Fitting a minibinder to an AbiV family protein

The chemical problem at this site was that greasy and charged surfaces lay side by side. The target, an AbiV family abortive infection protein from Marinomonas, presented helices on which leucine, isoleucine and valine sat close to arginine and lysine, with acidic loops nearby. A binder had to cover the hydrocarbon without burying charges that had no partner. Every structure and effect described here was computed by a predictive model, and none was measured.

The target sequence was: MPFNINQIDEYMQTLIVNAKALLRESEVLFEHKAFARSYTLSHIAREEIVMCKILYATGLRITSGIEVDWKLTMKRLQSHQLKLKQEIVGNSILAAMLDDKEDFGKMTVSADVLPYKTHNMKINSLYVDISTDGKMSDPSKVISKRLAKRNIQLACHAIDEEASAQAKMRKRSGWKVKNRPDVPSVNNMSFEDKKALIKSVVSFLVKHSEQ

The starting binder, 69 residues in three helices, was: MTEKERLIDEDLFDIMLTLVASGLLDGLSDKKLESVFSFIAEMMGVEDKEEFKKRARKYYEEFVKLFNQ

Modelled complex:
Amino acid sequence: MPFNINQIDEYMQTLIVNAKALLRESEVLFEHKAFARSYTLSHIAREEIVMCKILYATGLRITSGIEVDWKLTMKRLQSHQLKLKQEIVGNSILAAMLDDKEDFGKMTVSADVLPYKTHNMKINSLYVDISTDGKMSDPSKVISKRLAKRNIQLACHAIDEEASAQAKMRKRSGWKVKNRPDVPSVNNMSFEDKKALIKSVVSFLVKHSEQ
Amino acid sequence: MTEKERLIDEDLFDIMLTLVASGLLDGLSDKKLESVFSFIAEMMGVEDKEEFKKRARKYYEEFVKLFNQ
């Protein structure tokens, strides 16, 4: 067993603290009009939060007496595509549940395409890329102000929901971590603002999966 | 069980835990719940969607019981 329950709790708290630092740095870059790097840092903050979800589920397996496949767990923690897949699935389900008008079963999002497109956007926010056909990707042209701001909002939402969800999960499951500091929300988004944000993310994902 | 099947099951466990714990599935009709399970099956690309949805329902029920105590 590579990790015990106390180590898992420490890792999750450290990840949330680091995600908050990345978000703050992303906001500084945004205010200085460095939109490409602002996007990069907020994206990494989102990936840190997905690691928290994997770690909490692992801790619940341990406390429930379920055997943990540590090789598979480490593979999931280290894979950018696997982490992004979980976030996209979660955001898509959230948006569909918030939209009473749409049949959830008709929201088809390719699990293979969207993680690659999202990962490519992160890479293109950092590097000039020259493809084999001579086309160039310039970070300052790929990442608009609007995209960077949206990614900051997604990171902010992810951090806030994760901190709240873990507090609920510990309370309900009886999984207690003695003397751990609480990790407060990084924003004051209302429920309606969160709904609007998630709906816009799902619309974006649907448009990009269709193209 | 193959490694691919174990990875799929690990993902399903984590997804269902997160959805139930967050309260996102609270108050959903059985029709909408089945739609959620079908969507997850599509996203995961599973071959036996009916077996996958049965497992999703099992995890859902176990986690609802856990979180309503």

In the starting model, the binder's first helix ran past target Ala57, Arg61, Leu72 and Arg76, while its second lay against target Val89, Ser92, Ile93 and Phe104. The third helix reached target Leu60 and Arg172. Each variant was made from the running best and compared with it.

The E10I swap probably lowered predicted affinity, though the call was uncertain. Glu10, in the binder's first helix, had formed a salt bridge with target Arg61 and rested against Arg76. Isoleucine offers no charge to those arginines, which could account for a loss, but the variant could not be placed reliably enough to see what it did.

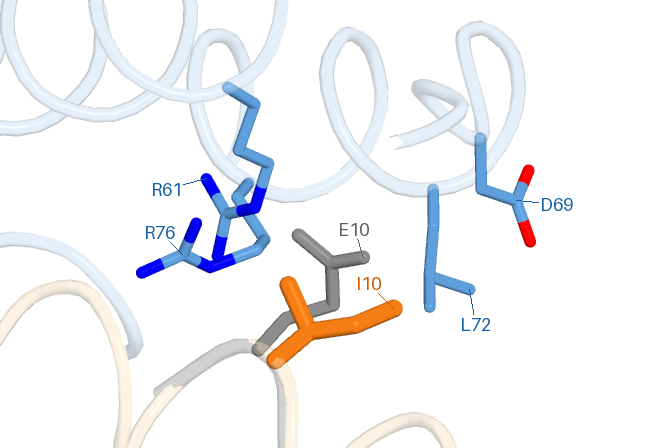
E10I laid onto the earlier pose near target Arg61, Asp69, Leu72 and Arg76, with the old side chain gray, the new one orange and target residues blue. Dashes in these pictures mark polar contacts in a single prediction; the text follows the consensus of the predictions, so the two can differ.

Given F13V, L17N and S22V together, the model expected diminished binding. Along the first helix, binder Phe13 had covered target Ala57, Arg61 and Ile66, Leu17 had lain against Tyr56, Ala57 and Leu60, and Ser22 had only grazed Lys168. Shrinking one hydrophobic side chain and making its neighbor polar plausibly weakened this patch. No dependable pose emerged, however, and no single swap could be blamed.

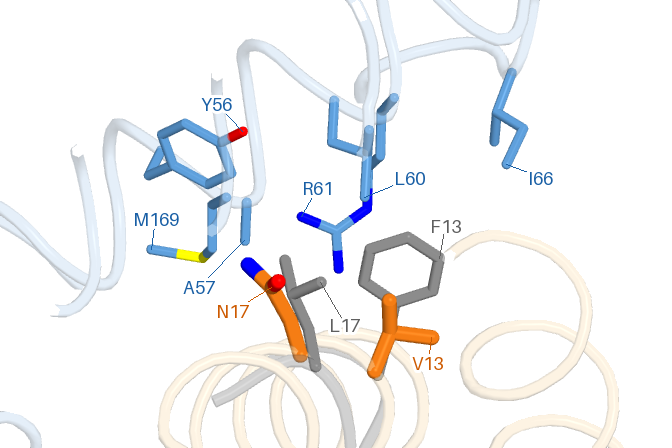
L17N and F13V laid onto the earlier pose near target Tyr56, Ala57, Leu60, Arg61 and Ile66.

Introducing E3N, E10K and F67N was predicted to lower binding. Binder Glu3 had touched target Leu72, and Phe67, in the third helix, had leaned on target Arg172. The new arrangement was unresolved. A lysine replacing Glu10 would bring positive charge toward Arg61, so repulsion was a reasonable suspect, consistent with E10I, although the other swaps may have contributed.

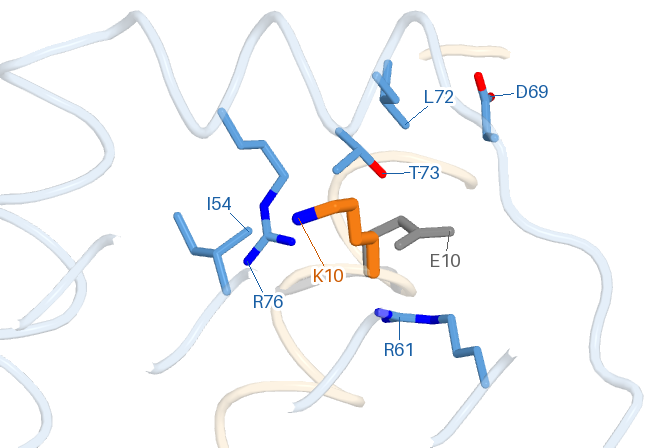
E10K laid onto the earlier pose near target Arg61, Asp69, Leu72 and Arg76.

E3R yielded a binder expected to grip the target about as firmly as the running best. Glu3 sat at the very start of the first helix, beside target Leu72, and the arginine's contacts could not be established. Tolerance of a charge reversal suggested that this position asked little of its side chain at that stage.

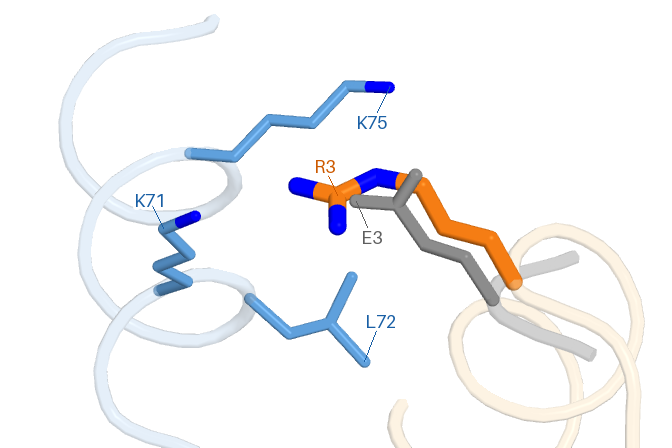
E3R beside target Lys71, Leu72 and Lys75.

Edited by R6M, the binder was predicted to hold on about as strongly as before. Arg6, a turn further along, gave up its salt bridge with target Asp69, and the methionine settled against target Leu72. The pose shifted, and binder Leu24 lost touch with target Leu94. Either the new packing offset these losses or the salt bridge had been worth little.

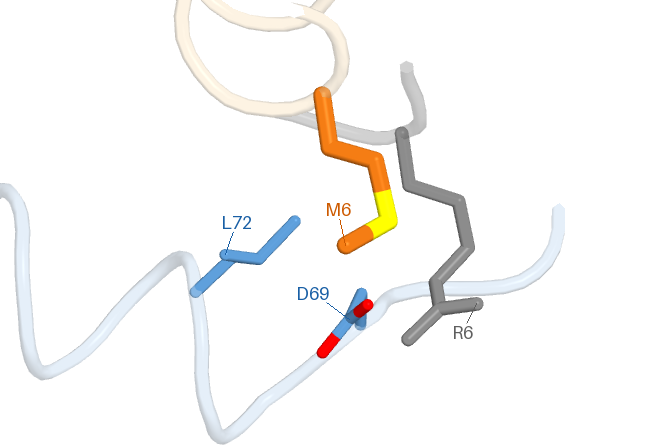
R6M with target Asp69 and Leu72.

What A21G, L66Q and F67I did to predicted binding was reduce it. Binder Ala21 had touched target Met169, while Leu66 and Phe67 had held the third helix against target Leu60 and Arg172. Glycine tends to loosen a helix, and glutamine is a poor match for a leucine surface. Either could have mattered, as could losing the ring, but the variant gave no trustworthy pose to help separate them.

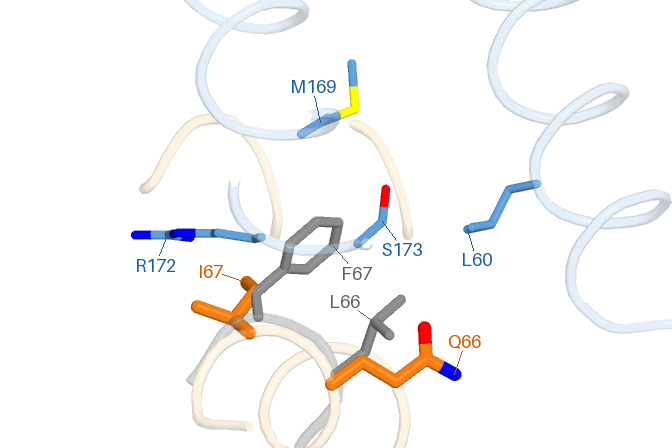
F67I and L66Q laid onto the earlier pose near target Leu60, Met169 and Arg172.

F67Y on its own kept predicted affinity roughly unchanged. Tyrosine preserved the aromatic ring that had rested on target Arg172 and added a hydroxyl. Its placement was uncertain, so the most that could be inferred was that this conservative change was tolerated. The starting design remained the running best.

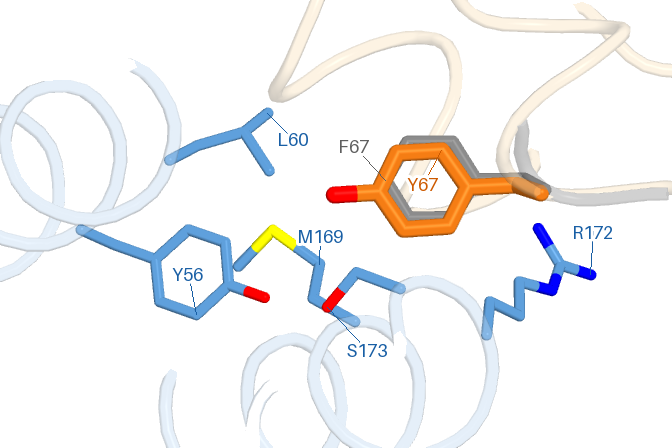
F67Y laid onto the earlier pose near target Tyr56, Leu60, Met169 and Arg172.

With A21E, the model expected greatly improved binding. Ala21, late in the binder's first helix, had offered only a methyl group to target Met169. Glutamate reached target Tyr56 and Arg172, lying against both, hydrogen bonding to the tyrosine and forming a salt bridge with the arginine. Binder Met43 also picked up contact with target Ser92. The likely explanation was that the whole glutamate found a use, its methylenes in packing and its carboxylate in meeting a donor and a positive charge. This variant became the running best.

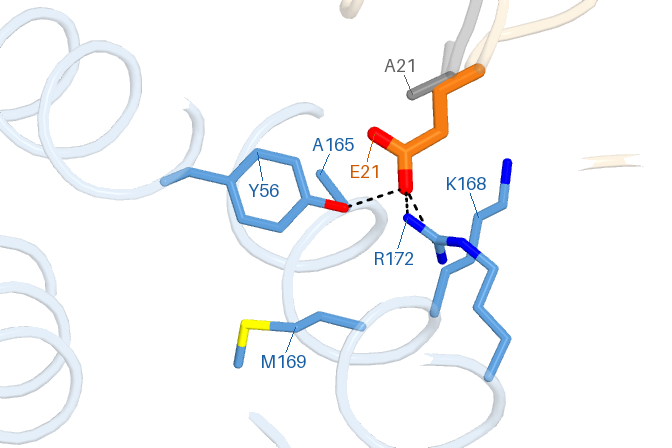
A21E with target Tyr56, Met169 and Arg172.

Introducing D11T raised predicted binding further. Asp11, in the middle of the first helix, had been paired with target Arg76, whereas the threonine lay against target Gln86. Nearby, binder Glu10 traded its Arg61 salt bridge for a hydrogen bond involving backbone and came close to the like charge of target Asp69, while binder Glu3 moved from target Lys75 to Leu72. These contacts did not readily explain a gain. Perhaps Asp11 had been redundant, since binder Asp14 also served Arg76. The swap was carried forward.

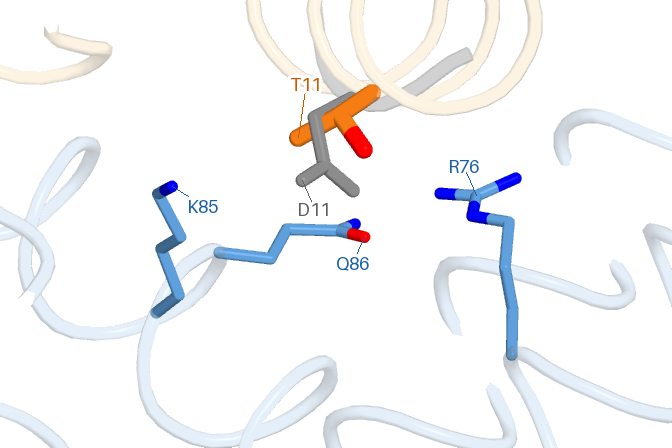
D11T with target Arg76, Lys85 and Gln86.

S22K yielded a binder predicted to grip far less firmly than the running best. Ser22, near the end of the first helix, had no consistent partner, and the lysine formed a salt bridge with target Glu161. Binder Lys32 and Met43 also gained contacts, with target Glu102 and Val109 respectively. The contacts left the large loss unexplained, a reminder that a new ion pair need not mean a better interface.

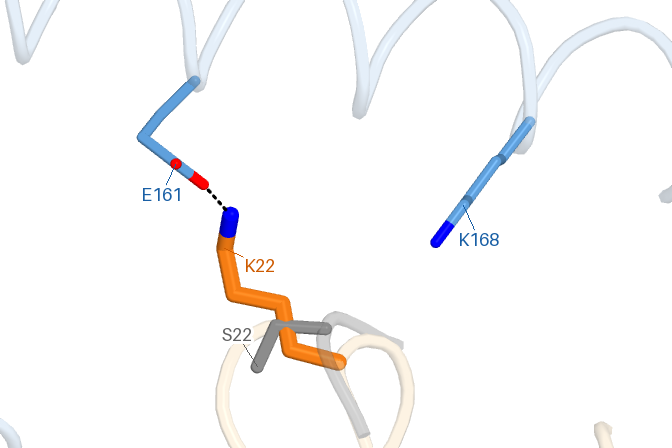
S22K with target Glu161 and Lys168.

When S22K was combined with F39I and M43K, the binder was expected to bind more strongly. The pose shifted, and the lysine replacing Ser22 now lay against target Tyr56. In the second helix, Phe39 had spread over target Ser92, Ile93, Phe104 and Met107, and the smaller isoleucine kept only Ser92. Met43 had contacted target Val89 and Ser92, with a main-chain hydrogen bond to Ala111. Lys43 ran along Ile88, Val89 and Ser92 and hydrogen bonded to the backbone of Val109, a job suited to a long hydrocarbon stem with a polar tip. Binder Glu10 recovered its salt bridge with target Arg61, Thr11 hydrogen bonded to Arg76, and Glu3 returned to Lys75.

Since S22K alone had been costly, the second-helix swaps apparently changed its setting or outweighed it, though their separate shares were unknown. All three swaps entered the running best.

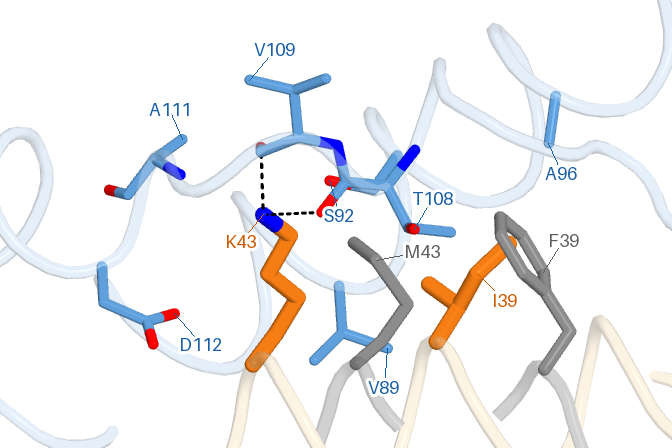
M43K and F39I with target Val89, Ser92, Val109 and Ala111.

The effect of F13I, S29Q and I40V was to reduce predicted binding sharply. Binder position 13 kept target Arg61 but lost Ile66, and the loop residue at 29 lost its hydrogen bond to target Glu102. In the second helix, Val40 still touched target Val89 but no longer reached Ile93. The binder shifted, bringing Ile15 onto target Ile93 and Leu7 onto Lys75, but Thr11, Lys22 and Lys31 parted from target Arg76, Tyr56 and Glu102 respectively. The fit seemed to have loosened in several places, with no swap singled out.

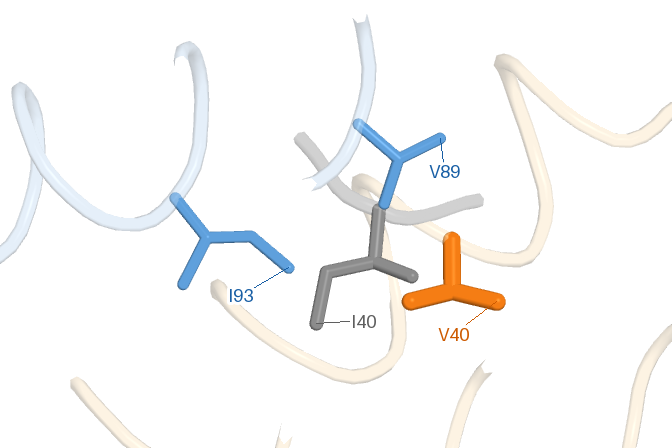
I40V with target Val89 and Ile93.

R6S, L24T and M44Q together also lowered predicted affinity greatly. Binder Arg6 had merely brushed target Leu72, and serine made no lasting contact. At loop position 24, threonine skimmed target Met97 much as leucine had. Gln44, in the second helix, kept the contact Met44 had made with target Val89 and hydrogen bonded to the backbone of Lys85. The pose moved, however. Binder Lys32 and Val36 met target Ala96, while Glu3, Thr11 and Ile39 left Lys75, Arg76 and Ser92. The local changes looked too mild for the result, so the lost hydrophobic side chains may have been supporting the binder's own fold.

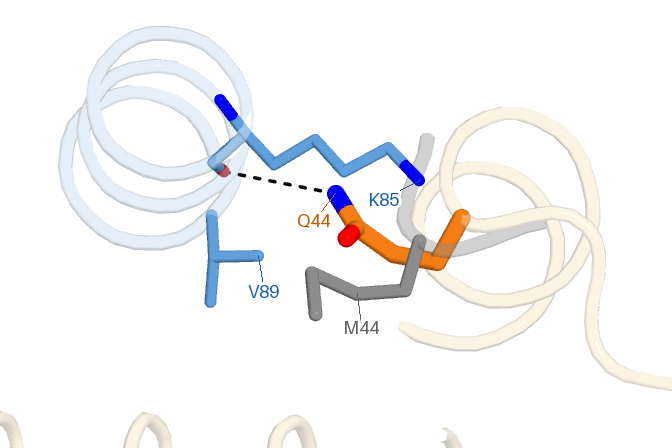
M44Q with target Lys85 and Val89, the old binder laid onto the new pose.

Given F13R, the model expected essentially unaltered binding. The binder's phenyl ring had lain on target Arg61 and Ile66, and the arginine instead put a like charge near Arg61. Binder Leu17 took up contact with Ile66, which may have compensated, while Leu7 lost target Arg76. The ring therefore appeared dispensable here, which cautioned against blaming position 13 for the earlier combined losses.

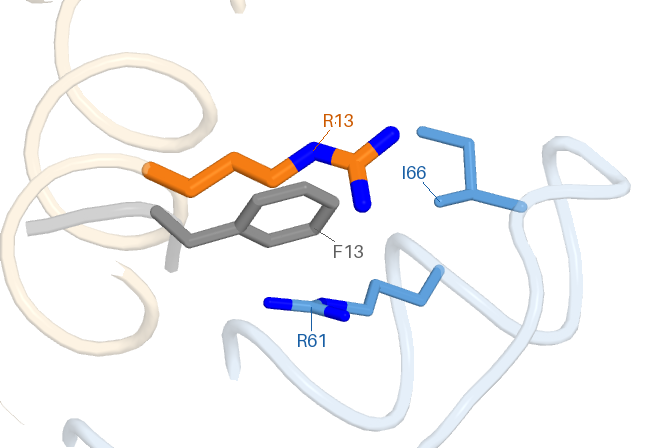
F13R with target Arg61 and Ile66.

Introducing F67E was predicted to lower binding steeply. By now binder Phe67 only skirted target Ser64 and Arg180, and the glutamate formed a salt bridge with Arg172. Yet the pose shifted, and binder Glu3, Thr11 and Lys31 lost their contacts with target Lys75, Arg76 and Glu102. Arg172 already had a partner in binder Glu21, so another acid may have pulled the binder out of register. Alternatively, the ring, which F67Y had preserved, may have helped seat the third helix.

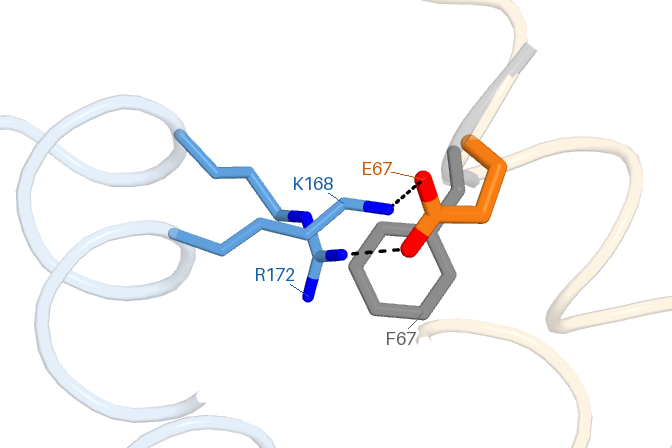
F67E with target Lys168 and Arg172, the old binder laid onto the new pose.

K22W gave a binder modelled to grip about as firmly as the running best. Lys22 had rested on target Tyr56. Tryptophan kept that contact, added a hydrogen bond to it and extended over target Ala165 and Lys168, but binder Glu21 no longer packed against Tyr56. The neighbors may have been competing for the same surface, and the swap was not kept.

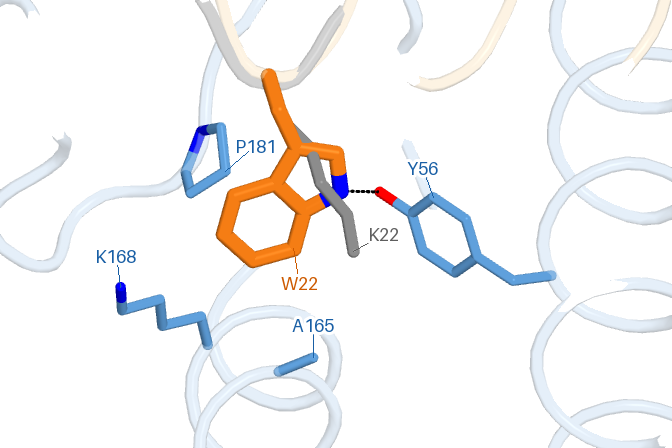
K22W with target Tyr56, Ala165 and Lys168.

With I15P, the binder was expected to bind much less strongly. Proline still touched target Val89, as Ile15 had, but it lacks the amide hydrogen needed in the middle of a helix and probably distorted this one. In the shifted pose, binder Glu3 left target Lys75, and both Leu7 and Thr11 left Arg76. New contacts from binder Leu17, Leu19 and Val36 to target Ile66, Ile93 and Ala96 evidently did not compensate.

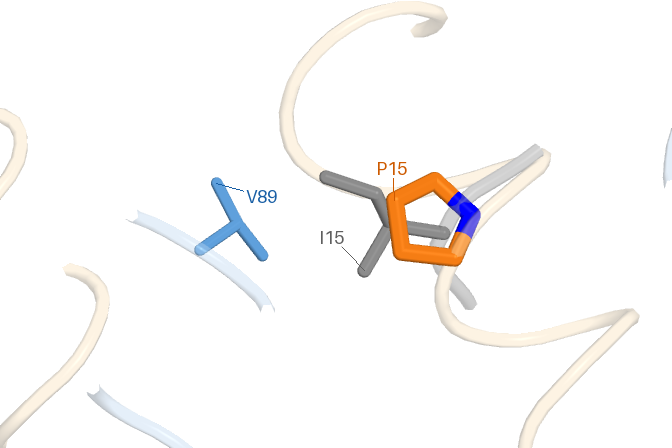
I15P with target Val89.

The best design overall therefore carried A21E, D11T, S22K, F39I and M43K. It was predicted to bind far better than the start, with a confidently modelled interface.

Its sequence was: MTEKERLIDETLFDIMLTLVEKGLLDGLSDKKLESVFSIIAEKMGVEDKEEFKKRARKYYEEFVKLFNQ

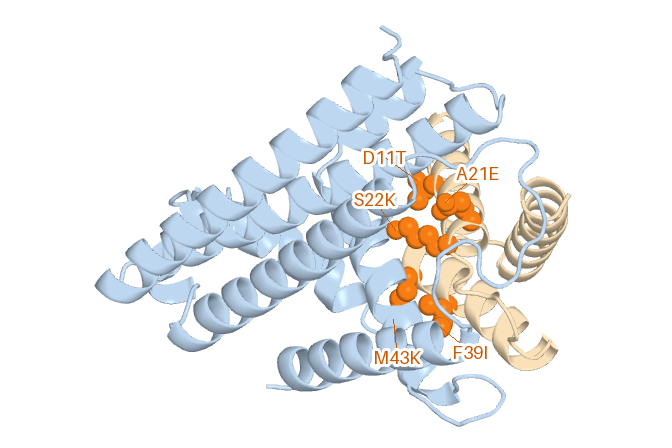
The final complex, with the target pale blue, the binder pale orange and the side chains that differ from the start as orange spheres.

Taken together, the predictions favored an unbroken first helix with carefully placed acids. The clearest case was binder Glu21, meeting target Tyr56 and Arg172. Binder Glu10 and Asp14 paired with target Arg61, and Asp14 also with Arg76, although Asp14 was never varied. At binder position 11, a small neutral threonine was preferred to another acid. Binder Leu7 and Leu17 supplied hydrophobic cover for target Leu72 and Leu60, while positions 3, 6 and 13 each tolerated a substantial change, and position 22 accepted lysine or tryptophan once the second helix had been altered.

On the target's Val89 and Ile93 surface, the favored design used hydrophobic side chains at binder positions 15, 36, 40 and 44, with Ile39 against target Ser92 and Lys43 reaching the backbone of Val109. Evidence for these came mostly from contacts and grouped swaps. The predictions argued against proline within the first helix, an acid in place of the ring at 67 and, less firmly, removing the acid at 10. They also discouraged adding a salt bridge simply because a partner was within reach, since its value appeared to depend on how the rest of the binder sat.